Nanobody design against a YfiR family protein

The target is a YfiR family protein from an Acidobacteriota bacterium: MFTEDPRGFCLRTLLSRARFLALGLLLPTAAASGSVFAQDAPVPAEIQAVIFKKVFAYVRTLSTGTSPPVVILYDEASTKSMNEIRKAFEQVNIETIAVQEADLTNRIREGSVVYLATPRGSFRQVLQKNRTLSITGFPALVQRGEASIGLALQDSKPKIVVNLTALKAEGHEVASNLLQLAQVIQ

The starting nanobody, numbered sequentially along the chain like the target, is: QVQLVETGGGLVQAGGSLRLSCAASGSVSALDAMGWFRQAPGKEREFVATIKLPDGSTYYADSVKGRFTISRDNGKNMVYLQMHSLKPEDTAIYYCAATLIQRGLGESDYDYWGQGTQVTVSS

In silico complex, binder last:
Amino acid sequence: MFTEDPRGFCLRTLLSRARFLALGLLLPTAAASGSVFAQDAPVPAEIQAVIFKKVFAYVRTLSTGTSPPVVILYDEASTKSMNEIRKAFEQVNIETIAVQEADLTNRIREGSVVYLATPRGSFRQVLQKNRTLSITGFPALVQRGEASIGLALQDSKPKIVVNLTALKAEGHEVASNLLQLAQVIQ
Amino acid sequence: QVQLVETGGGLVQAGGSLRLSCAASGSVSALDAMGWFRQAPGKEREFVATIKLPDGSTYYADSVKGRFTISRDNGKNMVYLQMHSLKPEDTAIYYCAATLIQRGLGESDYDYWGQGTQVTVSS
Repeated sequence: MFTEDPRGFCLRTLLSRARFLALGLLLPTAAASGSVFAQDAPVPAEIQAVIFKKVFAYVRTLSTGTSPPVVILYDEASTKSMNEIRKAFEQVNIETIAVQEADLTNRIREGSVVYLATPRGSFRQVLQKNRTLSITGFPALVQRGEASIGLALQDSKPKIVVNLTALKAEGHEVASNLLQLAQVIQ
Repeated sequence: QVQLVETGGGLVQAGGSLRLSCAASGSVSALDAMGWFRQAPGKEREFVATIKLPDGSTYYADSVKGRFTISRDNGKNMVYLQMHSLKPEDTAIYYCAATLIQRGLGESDYDYWGQGTQVTVSS
């Protein structure tokens, strides 16, 4: 069998995404001054996927030895963000399924991981009923308890944010080692 | 979005010294730690040394303690491995590695990898 170059995935993806990251610095100038979520400087999708993959190992209630597909919930306005996180998860060998709200209930299973790619709407009841693990790149969703685990920027570094109430309502527990690294919301 | 490039490998006699360099580029402000692993022919890749970028804390494999020193530049985008008292057993491909969240010292705990640089210690 062929030997894999350990750098092949990173190099091609990173070069393409580095140019988009430079354009992403235009987000602070987004004239949508009323859009709270557009004013946050989100963690780049490629970094999100790497960190979330590591986070899954700390969630004691996820199935061990299995990597179920991450269900990416998006709307038309967040299609670009959905495509970016989908490619980023693929680069770390996580399978994904992209769905919109109308299809969410039909596509999730008990114990599914759901990535909220939209800051709009509320899906808490469906997510809790199905004992999903909700994750997001929008820290405001974690603050409000619409998602259990997210990522924020603190001093230009990614910071894991955990809402313990939301997490427990979804039927999940995390190792204390993760909580030591995270900003924890009760 | 993080690229790592090693330099400084080569051939050296036993008892000699060599300094490896690793340049990081891209989203380097997100990195939590950088370090070195090595892979000898027919062996698994093994941890050598790591440095936490926020506070400069270092960790070493027992086999290199006292002989190798990991360090970084003030900008935190260059990491060095100074190797002294080299032995034939140190012969390997040396890989620079970096992680966004350091939780352990295993290969699976590191997220980004360089292409490797060969170090050969002749007896």

All structures and binding outcomes here are computed predictions, not laboratory measurements.

What does S27Y + T99D + S108I do to the starting nanobody?

Result: Predicted affinity rises sharply, and this candidate becomes the parent sequence. In CDR1, S27 only grazes target I47, whereas Y27 lies against both P44 and I47. In CDR3, D99 turns a hydrogen bond to target K54 into a salt bridge, while position 108 makes no lasting contact either way. The binder shifts, bringing its R103 near the like-charged target K54. The ring and the charge pair may both help, but neither is tested alone.

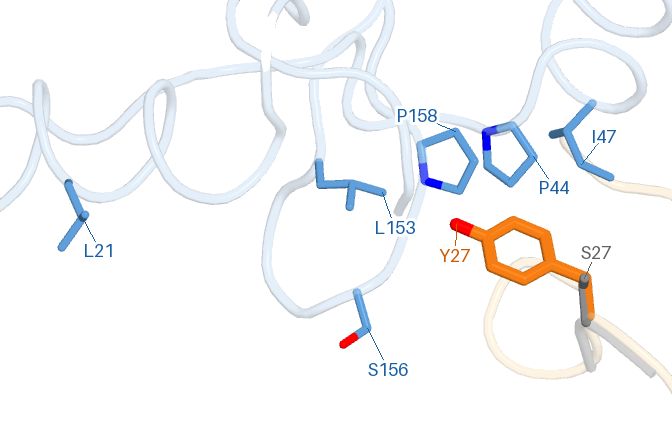
S27Y (old side chain gray, new orange) is shown near target P44, I47 and P158 (blue). Here and below, any dashes link polar atoms that lie close in one sampled model; only those that persist from model to model count as bonds in the text.

How does the new parent sequence respond to L100M + D111V in CDR3?

Result: Predicted affinity falls steeply, and the edits are dropped. No reliable pose emerges. In the parent, L100 rests on target I47, V50 and I51, and D111 pairs with target K54. Valine cannot form that salt bridge, and methionine may fit the helix less well.

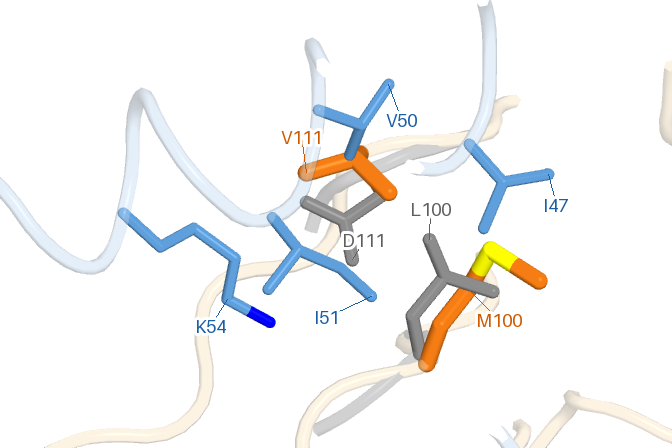
L100M + D111V, overlaid on the earlier pose, is shown with target I47, V50, I51 and K54.

What happens with Y27S + L100I?

Result: There is a large fall in predicted affinity, so the parent stays. S27 hydrogen-bonds to target E46 and touches I47 but loses P44. I100 keeps leucine's three partners, and in the shifted pose binder Q1 hydrogen-bonds to target Q91. The missing ring is a plausible cause, though isoleucine's different branching may also matter.

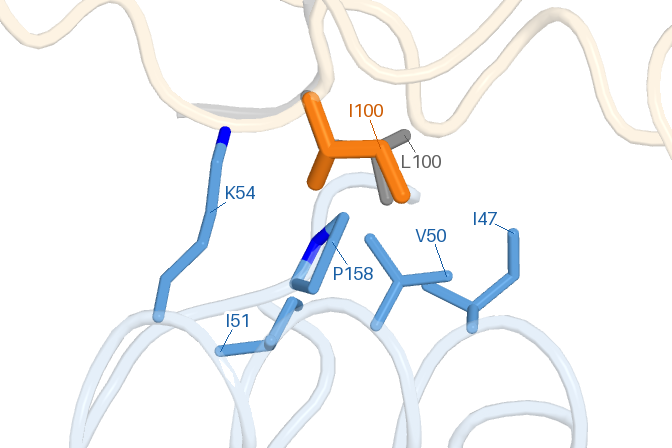
L100I is shown with target I47, V50 and I51.

What is the effect of A30Y in CDR1?

Result: Predicted affinity rises, and Y30 joins the parent sequence. Alanine reaches only target P158, while tyrosine spans P44, I47, L153 and P158. As the binder shifts, Y27 gains target E46 and I101 loses its backbone hydrogen bond to target K54. Covering more nonpolar surface probably explains the gain.

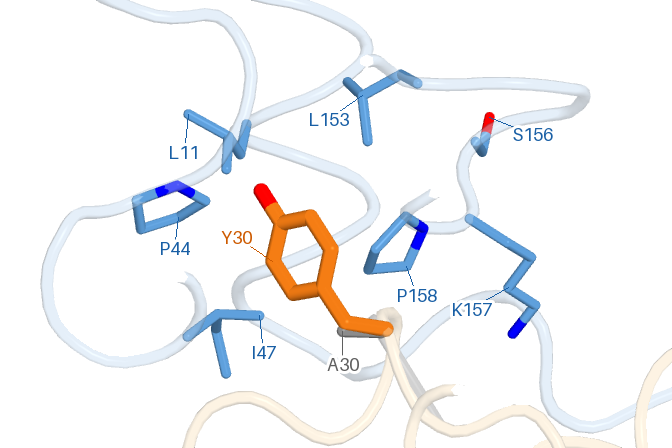
A30Y, with the old binder overlaid on the new pose, is shown among target P44, I47, L153 and P158.

Where does D111N + Y112F take predicted affinity?

Result: It falls a long way, and neither edit is kept. N111 still touches target V50 but has no charge to pair with target K54. Position 112 is marginal with either ring. The binder moves, losing the L31 backbone bond to target K157 and the I101 contact with I160. The lost salt bridge is the likeliest cause.

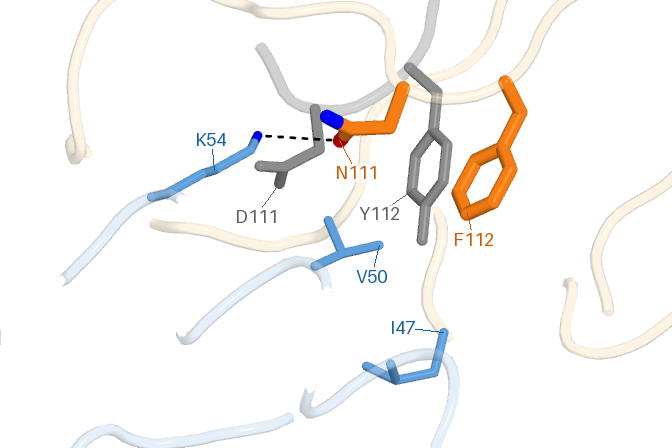
D111N + Y112F is shown with target I47, V50 and K54.

How does S29L + L53M + I101V fare?

Result: Predicted affinity holds about level, and the parent is retained. Position 29 binds target K157 through its backbone, which leucine preserves, and CDR2 position 53 has no stable contact before or after. In a shifted pose, V101 keeps target I51, loses I160 and gains a backbone bond to target K54, perhaps an even trade.

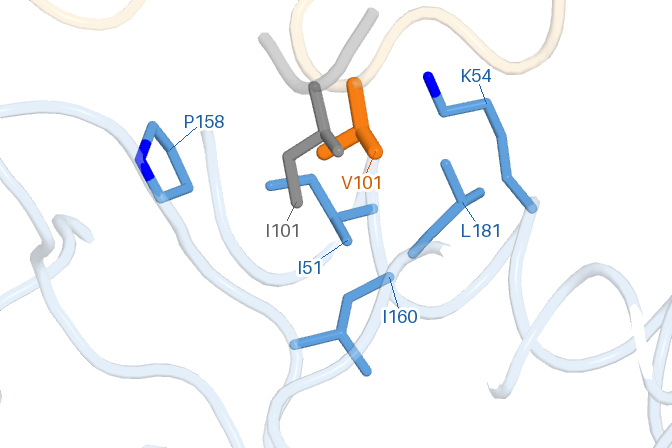
I101V is shown with target I51, K54 and I160.

What follows from Y27M + P54T + Y112A?

Result: Predicted affinity falls heavily, leaving the parent in place. The candidate cannot be positioned with confidence. Binder P54 and Y112 only brush the target, whereas Y27 lies on target P44, E46 and I47 and hydrogen-bonds to E46. That makes Y27M the leading suspect, though the other edits could disturb loop shape.

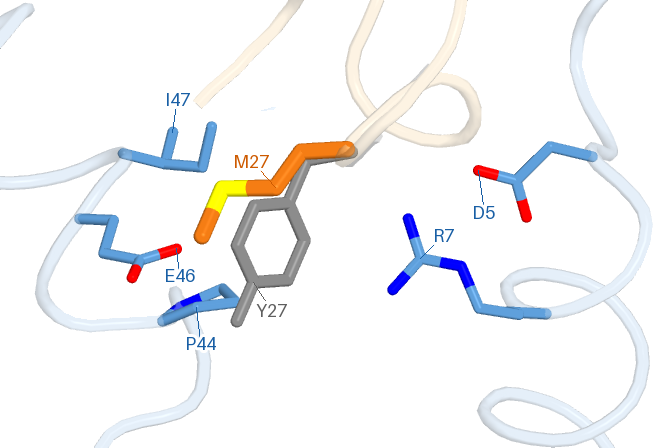
Y27M, overlaid on the earlier pose, is shown with target P44, E46 and I47.

What does Y30F do?

Result: Predicted affinity is essentially unchanged, and the parent keeps Y30. The pose shifts, and phenylalanine loses target L153 but still covers P44, I47 and P158. The ring therefore seems to matter more than the hydroxyl.

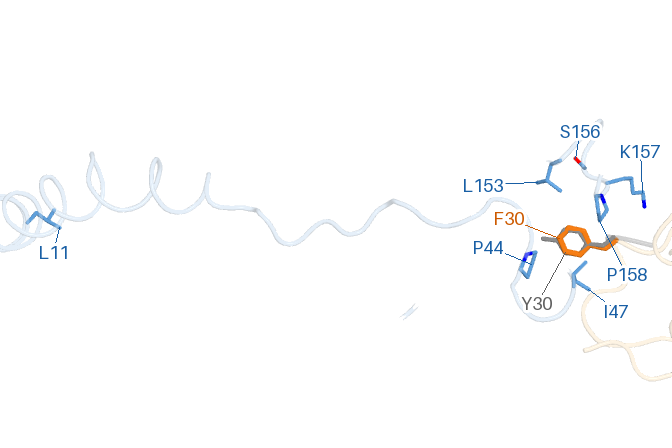
Y30F is shown with target P44, I47, L153 and P158.

How does the design respond to S29F + Y30S + Q102S?

Result: Predicted affinity falls, so these edits are set aside. Of tyrosine's four target partners, S30 retains only P158. F29 leans on target S156 instead of bonding to K157, and S102 gives up a faint contact with L181. With the binder shifted, I101 regains its backbone bond to target K54, but Y27 no longer rests on E46. Losing the ring at 30 probably contributes.

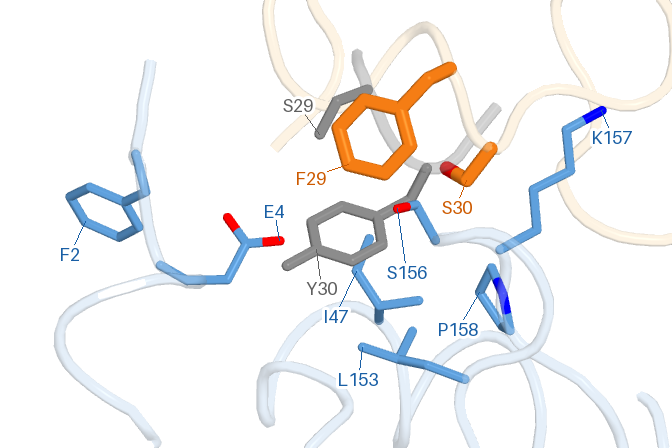
S29F + Y30S is shown with target I47, L153, S156, K157 and P158.

What comes of I101T + D109A?

Result: The candidate's predicted affinity falls, and it is discarded. T101 hydrogen-bonds to target K54 but abandons the nonpolar I51 and I160. The pose changes, with A109 making a backbone bond to target K54 and binder L105 reaching Y58 and L178. These additions apparently do not make up for the lost packing or the removed acid.

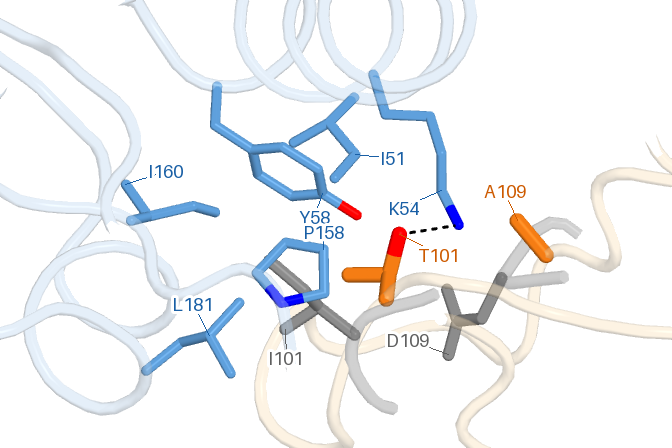
I101T + D109A is shown with target I51, K54, Y58 and I160.

What is the outcome of P54K + D99S?

Result: Predicted affinity rises, making this the parent sequence. In CDR2, proline merely skims target K157, while the binder's new K54 forms a salt bridge with target D155. S99 surrenders the bridge to the target's own K54. The new pair plausibly outweighs the old, although the edits are not separated, and an acid at 99 appears dispensable.

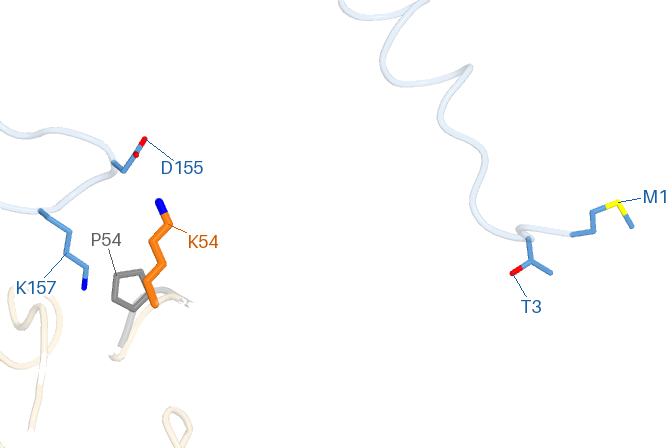
P54K is shown with target D155 and K157.

How does L31N + I101Y compare with that parent?

Result: A steep fall in predicted affinity rules it out. No dependable pose is found. In the parent, L31 binds target K157 through its backbone, and I101 sits against target I51 and I160. Tyrosine may be too bulky there, or asparagine may unsettle CDR1.

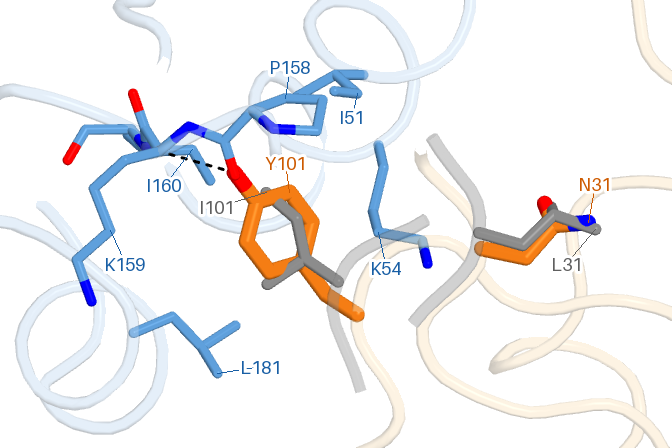
L31N + I101Y is shown with target I51, K54, P158 and I160.

What happens with Y27N + Y30F?

Result: Predicted affinity falls, and the parent stands. F30 keeps all four of tyrosine's contacts. N27 hydrogen-bonds to target E46 and touches I47 but no longer packs against P44 or E46. Since Y30F alone was neutral earlier, losing the ring at 27 is the probable cause.

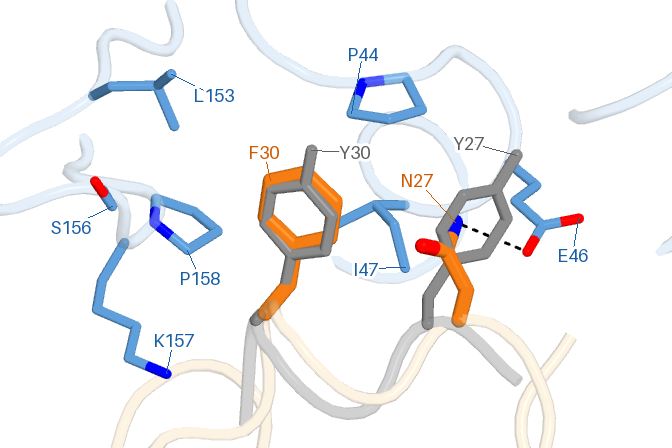
Y27N + Y30F is shown with target P44, E46, I47 and P158.

What does S29N + D109W + Y112H produce?

Result: Predicted affinity falls sharply, and nothing carries forward. The model finds no trustworthy pose. In the parent, S29 makes a backbone bond to target K157, Y112 rests on V50, and D109 has no consistent partner. Tryptophan might distort CDR3, but the contacts cannot identify the cause.

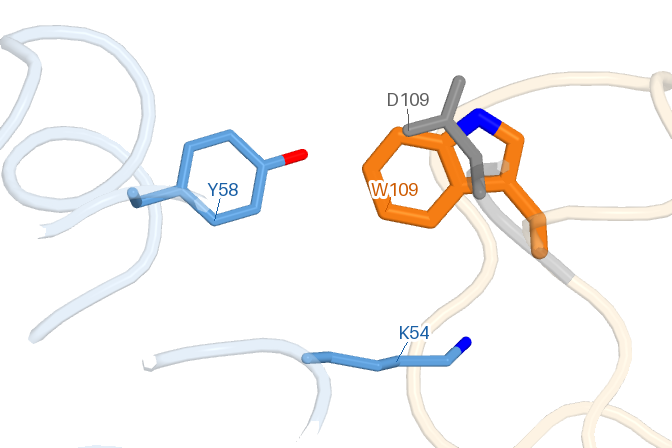
D109W is shown with target K54 and Y58.

How does L100H fare?

Result: This single edit brings a large fall in predicted affinity and is not kept. Histidine still meets target I47 and I51 but loses V50. A flat, polar ring seems a poor match for an aliphatic patch that leucine covers well.

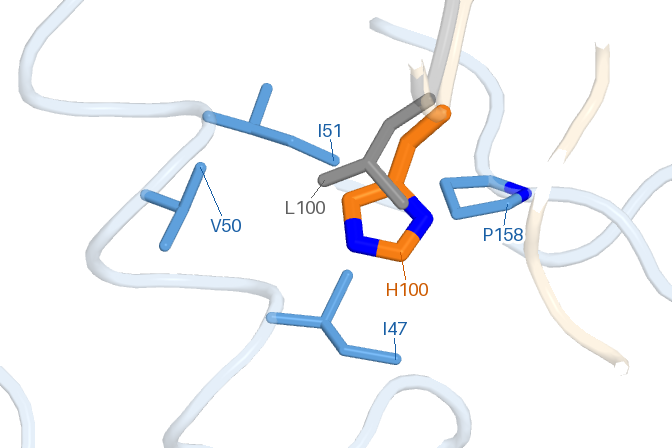
L100H is shown with target I47, V50 and I51.

What is the effect of L31K + I108D?

Result: Predicted affinity falls far below that of the parent, which is retained. The pose becomes uncertain. The parent's L31 and I108 make backbone bonds to target K157 and K54, respectively. Lysine at 31 might be repelled by K157, or either new charge might reshape its loop.

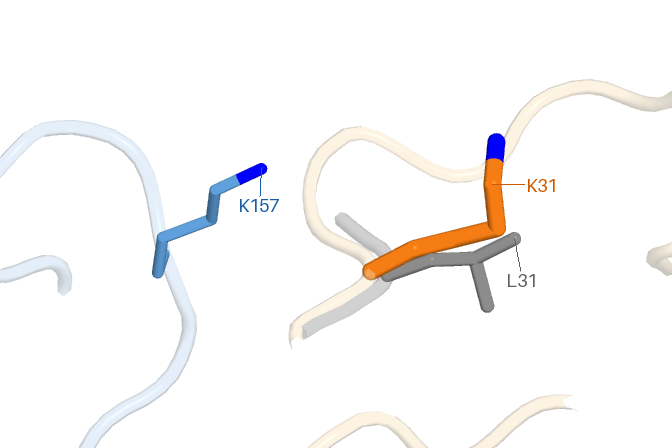
L31K, overlaid on the earlier pose, is shown with target K157.

Where does Q102L + R103I lead?

Result: Predicted affinity rises, and both edits enter the parent sequence. R103 touches target Y58 and L181 but holds a positive charge near target K54. I103 removes that charge and nestles against target K54, Y58, N177, L178 and L181, which probably drives the gain, since position 102 still only grazes L181. Binder S99 and I101 gain hydrogen bonds to target K54, and I101 reaches L181, while Y27 loses P44 and Y30 loses L153.

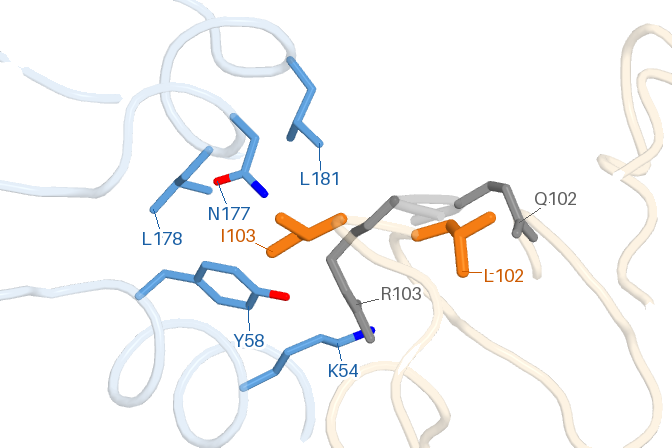
Q102L + R103I is shown with target K54, Y58, N177, L178 and L181.

What does I101N do?

Result: Predicted affinity falls, so I101 stays. Asparagine keeps target I160 and the backbone bond to target K54, and adds a hydrogen bond to the P158 backbone, but stops packing on I51, P158 and L181. Binder Q1 also displaces Y27 in packing on target E46. The extra bond seems not to repay the lost nonpolar contact.

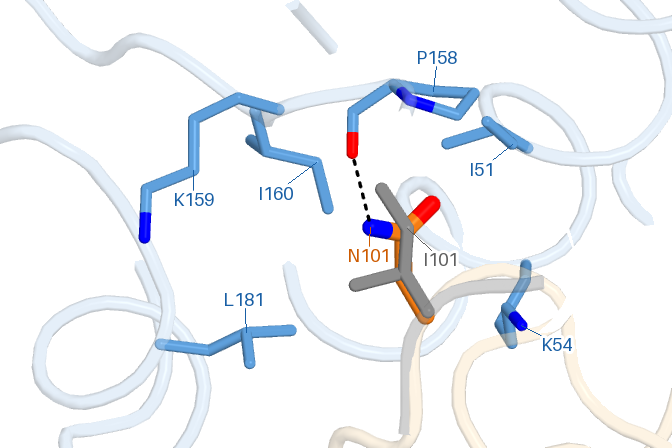
I101N, with the old binder overlaid on the new pose, is shown among target I51, P158, I160 and L181.

The best design overall is the Q102L + R103I candidate, with a confidently modelled interface and predicted affinity far above the start: QVQLVETGGGLVQAGGSLRLSCAASGYVSYLDAMGWFRQAPGKEREFVATIKLKDGSTYYADSVKGRFTISRDNGKNMVYLQMHSLKPEDTAIYYCAASLILIGLGEIDYDYWGQGTQVTVSS

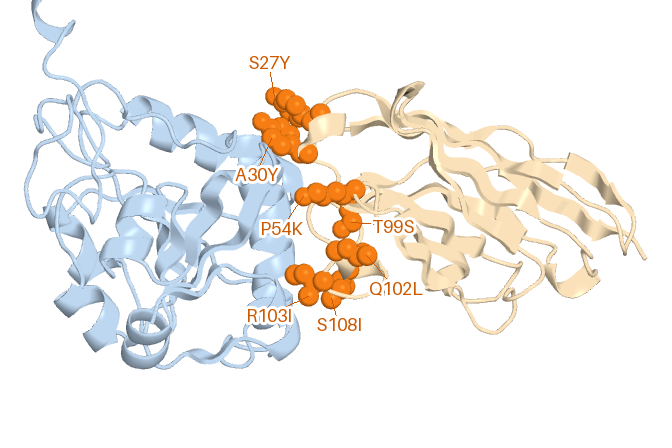
The final complex shows the target in pale blue, the binder in pale orange and side chains changed from the start as orange spheres.

For this target, the predictions favor aromatic rings at binder positions 27 and 30, with Y27 on target E46 and I47, and tyrosine or phenylalanine at 30 over P44, I47 and P158. In CDR3 they favor aliphatic side chains: leucine at 100 on target I47, V50 and I51, isoleucine or perhaps valine at 101 near I51 and I160, and isoleucine at 103 against Y58, L178 and L181. Around this core they favor binder D111 paired with target K54, binder K54 paired with target D155, and backbone bonds from positions 29 and 31 to target K157.

The predictions argue against polar replacements at 100 and 101. With less certainty, because those edits came in combination, they also disfavor losing the rings at 27 and 30, neutralizing 111, replacing L31, a bulky ring at 101 and a positive charge beside target K54.